Notebook on a designed binder for a DUF5615 domain-containing protein

The target is a DUF5615 domain-containing protein from Bacteria.

Target sequence: MRFLIDEDLPHSLVNLFQQYGHEAFHVRDVGLRAAPDEEIAAYARRNGLCLVSADLGFADVRSYPPAAYSGIVVMRLPSTVSAA

Starting binder, the first parent: MSEALREFAEYLKKELGANVKISEEEFEGEPYPFIELKASNEEILRRALERFLELAREGKIKSPYLILYTPGESSEEAVSIAERFPLRLKGVQ

Co-folded model of the target and the binder:
Amino acid sequence: MRFLIDEDLPHSLVNLFQQYGHEAFHVRDVGLRAAPDEEIAAYARRNGLCLVSADLGFADVRSYPPAAYSGIVVMRLPSTVSAA
Amino acid sequence: MSEALREFAEYLKKELGANVKISEEEFEGEPYPFIELKASNEEILRRALERFLELAREGKIKSPYLILYTPGESSEEAVSIAERFPLRLKGVQ
């Protein structure tokens, strides 16, 4: 499966996803560093990537209709887990 | 809802002891699976993510709509996403 990992999640997730046999890209690796959510979402749609983010806003189906995406994963980690 | 998503949800409930909410939702006439996992700690969250990645590698899960989190000790970040965004559970109007 192919994933786009948002800026608010650790870059090290790329390695974990790859270890399980997936393609994974962090937004900073594809020129989307500090990009607005709408641009990140458009990139995911355009490239058939499952969007992975800590931003609860991506769970709003009016803004991000599930049928338009190759999956959306919202993942919230404890604030003390990672600086990266 | 696919059999693989039910298998995933059963794994989360029974093997990890996680609080799982699973439903089939609809938006603009299009069905989508919805899974919300409230993990009691980071280890459970990591194991859930790893299981998801295994099932996705096997082609059993495609286009997931999945919300995974650990509650904090305080604040709205610990509140269930379904409680904060009820419109996604009932469609749009």

Every structure and every binding outcome below is computed; nothing has been measured.

Trial 1 combines E42G, L49F, E50L and R84F. If these mutations were made, binding of this binder to the target would probably be about the same, so the parent stays. Three of the four positions gain contacts. On helix 2, Leu49 lies against the target's Phe17 and Met75, and Phe49 adds Leu16. Next to it, Glu50 rests on the target's Tyr20, and Leu50 keeps that while also reaching Leu16. On helix 3, Phe84 finds the target's Pro78 and Val81. Position 42 matters little before or after. Elsewhere, the binder's Thr70 loses its backbone hydrogen bond to the target's Arg76 and Ile81 leaves Leu56, which may cancel the gain.

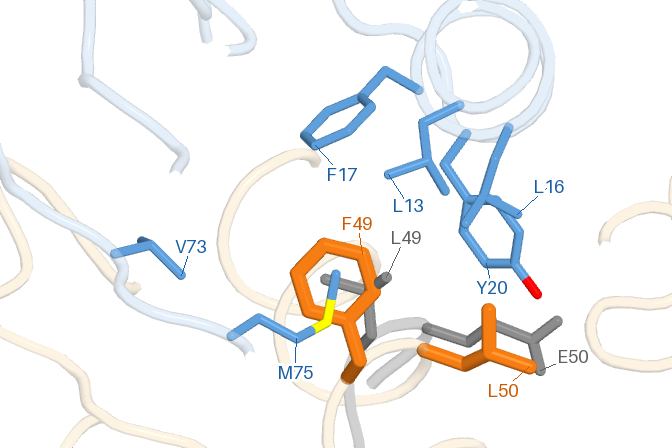
Close-up of L49F and E50L, with the old side chains in gray, the new ones in orange and the target's Leu13, Leu16, Phe17, Tyr20, Val73 and Met75 in blue. In every panel, a dashed line is a polar contact in that particular model; the discussion ignores those that don't recur across predictions.

Trial 2 combines E50K, F52L, P64A and Y69K. Once they are made, the interaction with the target is predicted to be undermined, and the parent is kept. On helix 2, Phe52 sits on the target's Phe3 and Val73; Leu52 retains only a faint touch on Val73. In the loop before strand 3, Pro64 covers the target's Met1, Cys50 and Gly71, while Ala64 keeps just the backbone hydrogen bond to Ile72. Lys50 holds Tyr20 and gains Leu16, and Lys69 stays on Arg76. A likely reason is that the smaller Leu52 and Ala64 bury less nonpolar surface, though the four mutations are not separated.

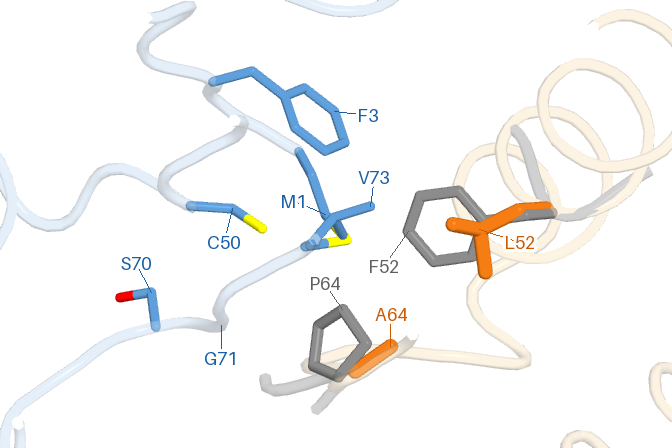
Close-up of P64A and F52L, with the target's Met1, Phe3, Cys50, Ser70, Gly71 and Val73.

Trial 3 combines F27V, Y32S and S63Y. These mutations vs. the parent, on predicted binding: advantage to the parent, which remains in place. Phe27, on strand 1, touches the target's Val61, Arg62 and Pro65, whereas Val27 touches only Pro66. Tyr32, on strand 2, spans the target's Val61 and Pro66, and Ser32 keeps Pro66 alone. Tyr63, in the loop, still meets Ser70, as Ser63 does. The probable cost is the loss of two aromatic rings from a largely nonpolar patch, but the trial cannot say which one counts.

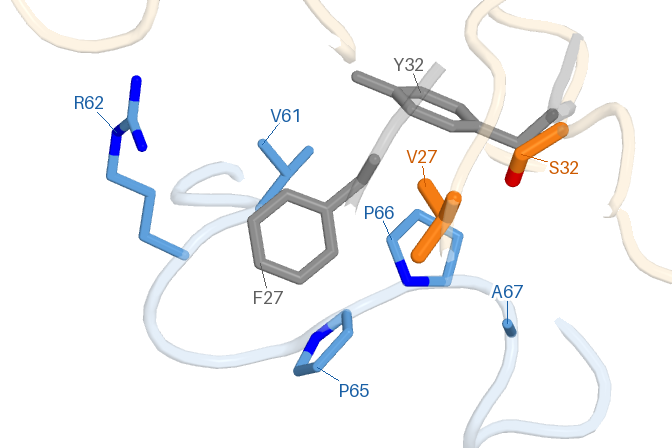
Close-up of F27V and Y32S, with the target's Val61, Arg62, Pro65, Pro66 and Ala67.

Trial 4 combines K14S, L68P, Y69I and T70K. Incorporating them is expected to reduce affinity, so the parent carries on. Position 14, on helix 1, has no steady contact either way. The other three sit on strand 3, and all lose their contacts. Leu68 gives up its backbone hydrogen bonds to the target's Val74 and Arg76 and its hold on Met75. Tyr69 leaves Arg76, and Thr70 loses both its backbone bond to Arg76 and its contact with Pro78. Proline has no backbone NH to offer a neighboring strand, so Pro68 is a plausible culprit, though not an isolated one.

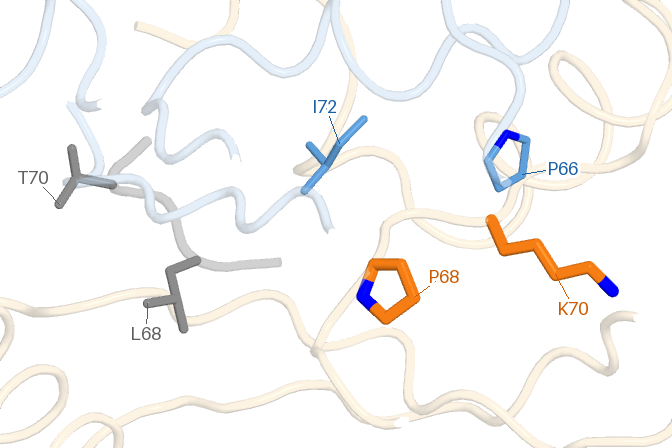
Close-up of L68P and T70K, the old binder laid onto the new pose, with the target's Pro66 and Ile72.

Trial 5 combines E50Y, I61L and I67N. Predicted binding after these mutations is on par with that of the parent, which is retained. Tyr50, on helix 2, keeps the target's Tyr20 and adds Leu16. Leu61 brushes Met1 just as Ile61 does. On strand 3, Ile67 rests on the target's Ala59 and Val74, while Asn67 makes only light contact with Leu56 and Val74. The gain at 50 may offset the loss at 67.

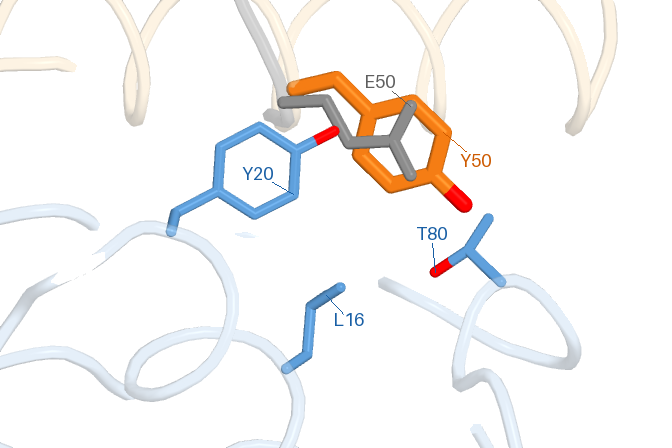
Close-up of E50Y, with the target's Leu16, Tyr20 and Thr80.

Trial 6 combines F27W, E42W, I67M and L87W. Annotation for the binder: these mutations are predicted to make it bind the target no differently, and the parent stands. Trp27 keeps all three of Phe27's contacts and adds the target's Pro66. Trp42, on helix 2, gains Leu77, Pro78 and Val81 where Glu42 has nothing steady. Met67 holds Ala59 and Val74 as Ile67 does, but Trp87, on helix 3, loses the target's Arg62. The contacts alone would suggest some benefit, and they don't explain why none is predicted.

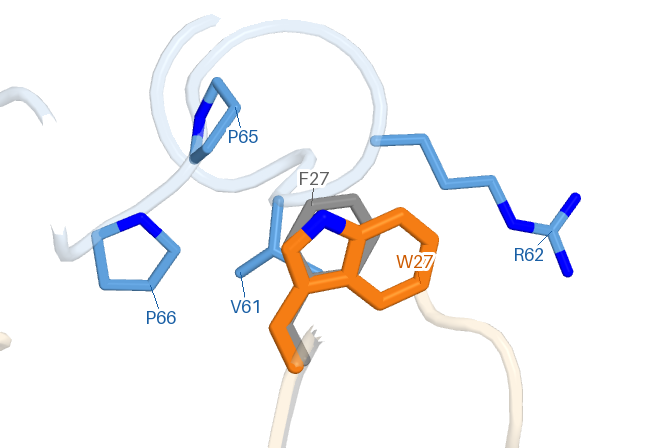
Close-up of F27W, with the target's Val61, Arg62, Pro65 and Pro66.

Trial 7 combines A56W, Y65I and R84Y. If they were made, binding would probably be severely compromised, and the parent is unchanged. The prediction gives no reliable placement for this variant, so only the old contacts can be read. Tyr65, on strand 3, touches the target's Ala59, Val61, Pro66 and Ile72, and its side chain hydrogen-bonds to the backbone of Ala59. Ala56, on helix 2, grazes Met1 and His22, and Arg84 grazes Leu56. Isoleucine cannot make the hydrogen bond of Tyr65, which may contribute; the bulk of Trp56 is another possibility.

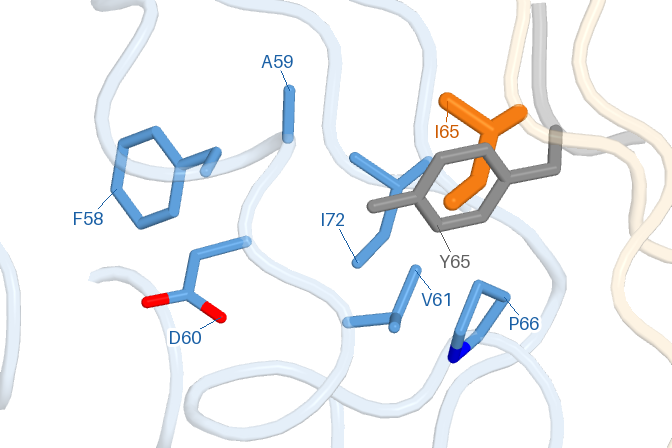
Close-up of Y65I, with the target's Phe58, Ala59, Asp60, Val61, Pro66 and Ile72.

Trial 8 combines A56V, S63P, Y69F and L89I. Once they are made, the interaction with the target is predicted to be strengthened, and this variant becomes the parent. Val56 settles firmly on the target's Met1 and His22. Pro63 keeps Ser70 and adds Met1. Phe69 trades Arg76's side chain for Val73 and Met75, with backbone hydrogen bonds to Val74 and Arg76. Ile89, on helix 3, has no steady contact, like Leu89 before it. Nearby, Pro64 shifts to Ala67 while Tyr65 gains Cys50 and Gly71. Phenylalanine, lacking tyrosine's hydroxyl, probably suits the nonpolar Val73 and Met75 better, but the credit belongs to the set.

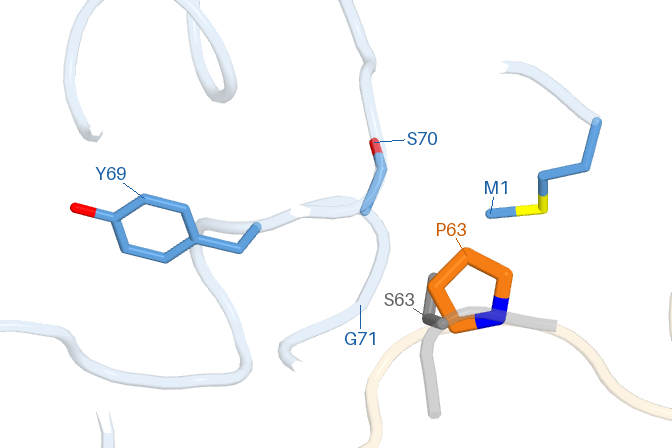
Close-up of S63P, with the target's Met1, Tyr69, Ser70 and Gly71.

Trial 9 combines F27A, E30R and F69M. These mutations vs. the parent, on predicted binding: a tie, so the parent stays. Ala27 keeps only the target's Val61, losing Arg62 and Pro65. Arg30, on strand 2, stays on Ala67 as Glu30 does. Met69 keeps both backbone hydrogen bonds and Met75 but gives up Val73. Methionine is also large and nonpolar, which probably helps it stand in for Phe69.

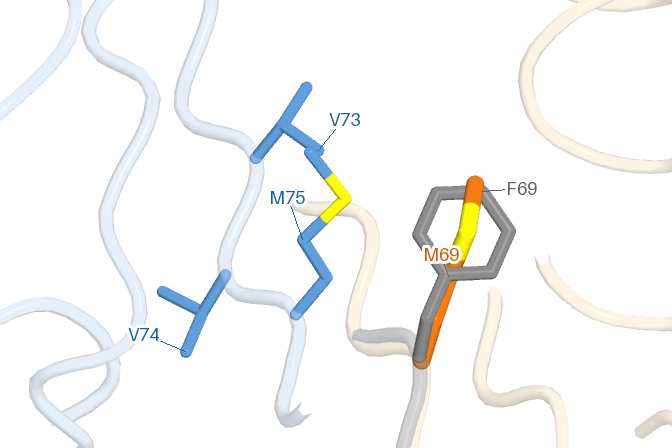
Close-up of F69M, with the target's Val73, Val74 and Met75.

Trial 10 combines F69Y, P71E, F85V and R88N. Incorporating them is expected to reduce affinity greatly, and the parent holds. Tyr69 turns back to the target's Arg76, losing Val73, Met75 and both backbone hydrogen bonds. Pro71, also on strand 3, sits on Arg76, whereas Glu71 only skims Pro78. Positions 85 and 88, on helix 3, have no steady contact before or after. The polar hydroxyl of Tyr69 may fit the nonpolar site poorly, though Glu71 changes at the same time.

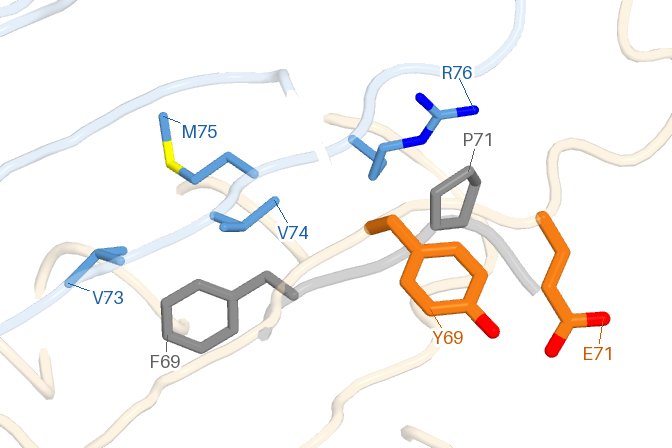
Close-up of F69Y and P71E, with the target's Val73, Val74, Met75 and Arg76.

Trial 11 combines F27L, L66A and R88I. Predicted binding after these mutations is far worse than that of the parent, which is kept. Leu27 holds the target's Arg62 and Pro65 but drops Val61. On strand 3, Leu66 rests on Ala59 and Ile72, while Ala66 has only slight contact with Pro66 and Ile72. Ile88 just grazes Asp60. Since Ala27 sits in a tied variant in trial 9, the shrunken side chain at 66 is the likelier problem, though this is not proven.

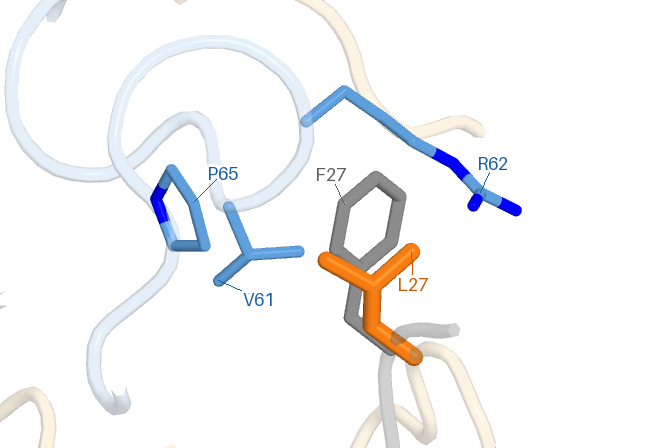
Close-up of F27L, with the target's Val61, Arg62 and Pro65.

Trial 12 combines E30R, F52I, L53R and I67M. Annotation for the binder: these mutations are predicted to make it bind the target far worse, and the parent remains. Again the variant has no dependable predicted placement. In the parent, Leu53, on helix 2, is surrounded by the target's Phe3, Phe17, Tyr20 and His22, and its backbone hydrogen-bonds to His22. Phe52 covers Phe3 and Val73, and Ile67 pairs through its backbone with Ile72 and Val74. Putting arginine's charge at 53, among aromatic side chains and without a known partner, is a probable cause.

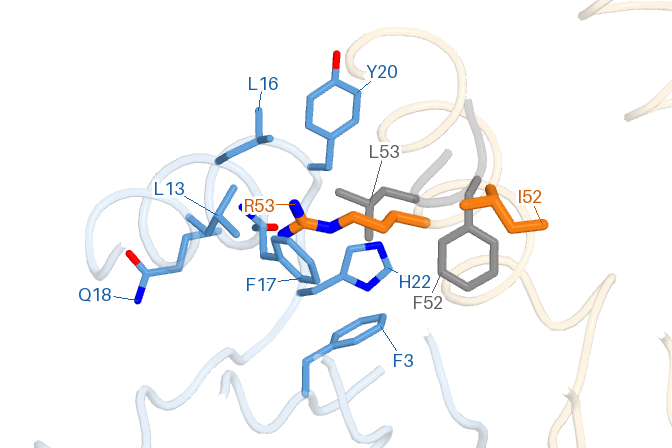
Close-up of L53R and F52I, the variant laid onto the earlier design's pose, with the target's Phe3, Leu13, Leu16, Phe17, Gln18, Tyr20 and His22.

Trial 13 combines L68G, P71I and P86L. If they were made, binding would probably be improved, and the variant becomes the new parent. Leu86, on helix 3, reaches the target's Pro10 and Val81, where Pro86 has nothing steady. Ile71 swaps Arg76 for Leu77, a nonpolar match. Gly68 keeps only a trace of Leu68's contact with Val74. The binder also resettles: Phe34 gains Leu56 and Ala59, and Tyr32 takes up Ala67 as Glu30 leaves it. The added nonpolar contact may well help, but no single mutation can claim it.

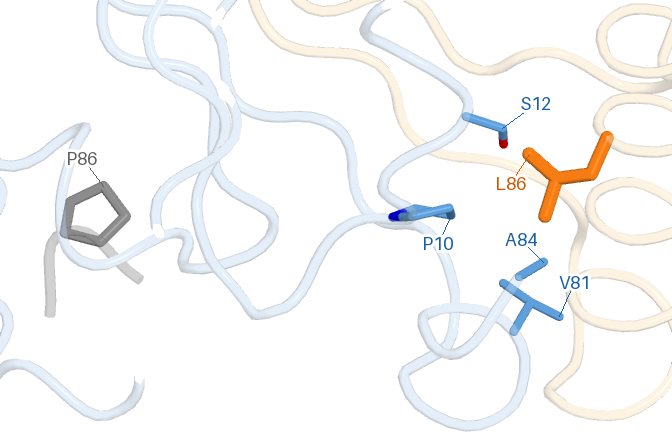
Close-up of P86L, the old binder laid onto the new pose, with the target's Pro10, Ser12, Val81 and Ala84.

Trial 14 combines K14S, P63S, P64V and L86P. Once they are made, the interaction with the target is predicted to be badly undermined, so the parent stays. Ser63 loses the target's Met1 and Ser70. Val64 gives up Pro66 and Ala67 for a backbone hydrogen bond to Ile72. Pro86 loses Pro10 and Val81, and position 14 is idle throughout. Phe34 also leaves Leu56 and Ala59. The lost nonpolar contact probably matters, with its share at each position unknown.

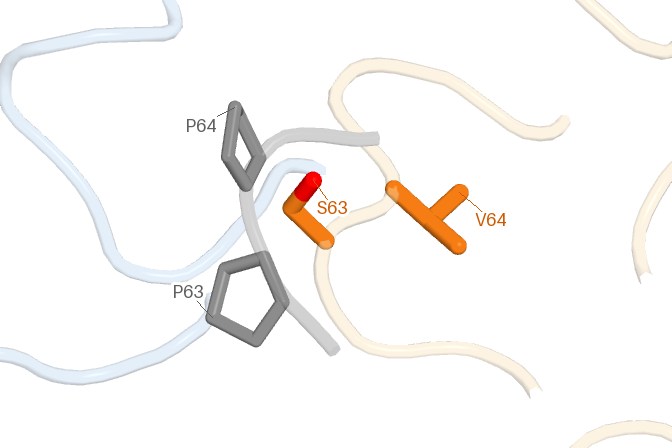
Close-up of P64V and P63S, the old binder laid onto the new pose, with no target residue close enough to be drawn.

Trial 15 combines F27Y, E50D, F69N and L86N. These mutations vs. the parent, on predicted binding: a large advantage to the parent, which is kept. Tyr27 touches the target's Val61, Pro65 and Pro66, a fair exchange for Arg62 and Pro65. Asp50 still meets Tyr20 but loses Glu50's hydrogen bond to it. Asn69 and Asn86 lose every steady contact their predecessors make. Asparagine's polar side chain is probably a poor match for the nonpolar surroundings at both positions.

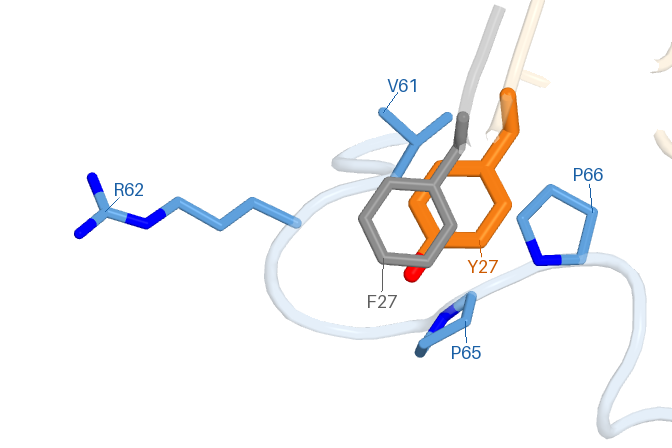
Close-up of F27Y, with the target's Val61, Arg62, Pro65 and Pro66.

Trial 16 combines F27A, L49E and L66F. Incorporating them is expected to reduce affinity greatly, and the parent is unchanged. No trustworthy placement is predicted. In the parent, Leu49 nestles among the target's Leu16, Phe17 and Met75, and Leu66 lies on Ala59 and Ile72. Glutamate's negative charge at 49 would sit among nonpolar side chains, a likely fault, while the larger Phe66 may add to it.

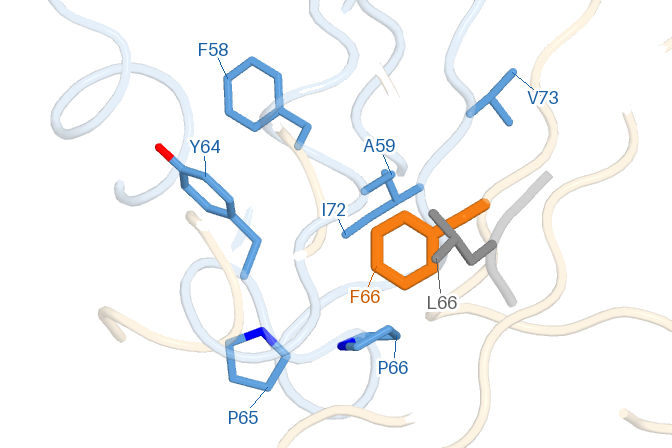
Close-up of L66F, the variant laid onto the earlier design's pose, with the target's Phe58, Ala59, Tyr64, Pro65, Pro66, Ile72 and Val73.

Trial 17 combines L49V, R57N and A78N. Predicted binding after these mutations is worse than that of the parent, which stays. Val49 only skims the target's Leu16 and Met75 and loses Phe17. Asn57, at the end of helix 2, keeps His22 but not Gly21. Asn78, on helix 3, brushes Pro78 just as Ala78 does. Both Val49 and Asn57 are shorter than what they replace, which probably explains the thinner contact.

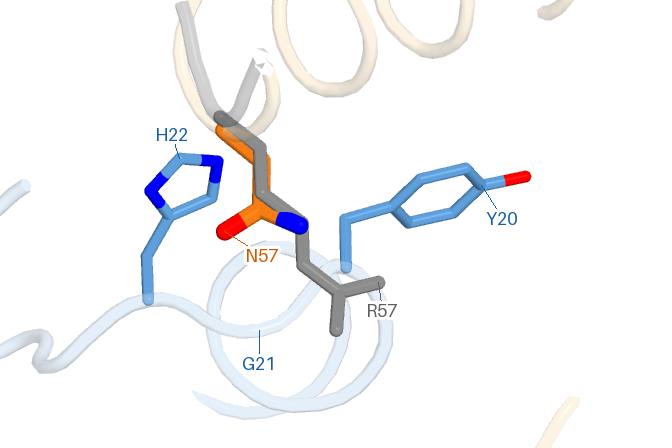
Close-up of R57N, with the target's Tyr20, Gly21 and His22.

Trial 18 combines P64S, V79I and K90I. Annotation for the binder: these mutations are predicted to make it bind the target far worse, and the parent is retained. Ser64 loses the target's Ala67 and holds Pro66 only weakly. Ile79 stays on Pro78, and Ile90 gains a firmer contact with Ser12. Further off, Phe27 leaves Pro65, Tyr32 leaves Ala67 and Phe34 leaves Leu56. Small, polar Ser64 may be part of the cause, but the contacts don't fully account for so large a drop.

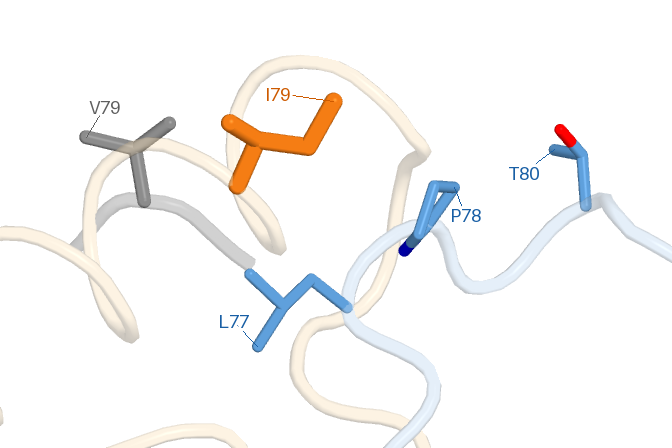
Close-up of V79I, with the target's Leu77, Pro78 and Thr80.

The overall best is the variant from trial 13, which also carries the mutations of trial 8: A56V, S63P, L68G, Y69F, P71I, P86L and L89I. It is predicted to bind far better than the starting binder.

Final binder: MSEALREFAEYLKKELGANVKISEEEFEGEPYPFIELKASNEEILRRALERFLELVREGKIKPPYLIGFTIGESSEEAVSIAERFLLRIKGVQ

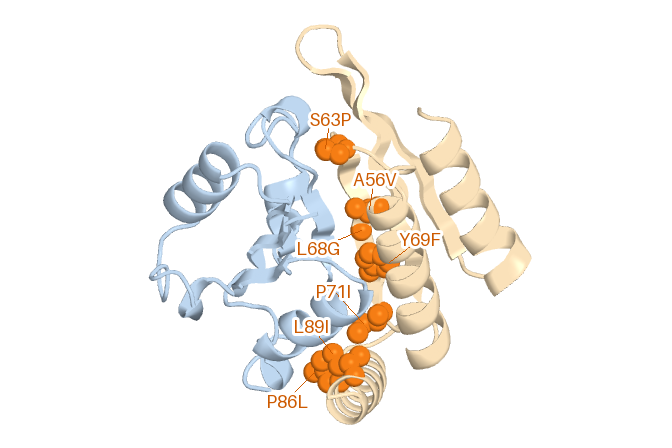
The whole final complex, with the target in pale blue, the binder in pale orange and the side chains that differ from the start as orange spheres.

What this target wants, as far as the predictions favor anything, is a nonpolar binder face along helix 2, strand 3 and helix 3. On helix 2, positions 49, 52 and 53 face the target's Phe3, Leu16, Phe17 and Met75. They favor large nonpolar side chains: Leu or Phe at 49, Phe at 52, Leu at 53. Charge at 49 or 53 is best avoided, as is trimming 49 to Val. Position 50 is more forgiving, since Glu, Leu and Tyr all appear in equally ranked designs.

On strand 3, Phe or Met suits position 69, beside Met75, while Tyr, Asn, Lys and Ile all appear in weaker variants. Leu66 is best left alone, as both Ala and Phe there accompany large losses. Tyr65 looks worth keeping, and Pro at 68 worth avoiding. Ile71 and Leu86 offer nonpolar contact to Leu77, Pro10 and Val81. In the loop, Pro63 and Pro64 are favored over the smaller or polar replacements tried. Position 27 gives no clear rule: Trp and Ala each appear in tied variants, and its losses all come with other changes. Most of these lessons rest on mutations made together, so they are leanings to test one at a time.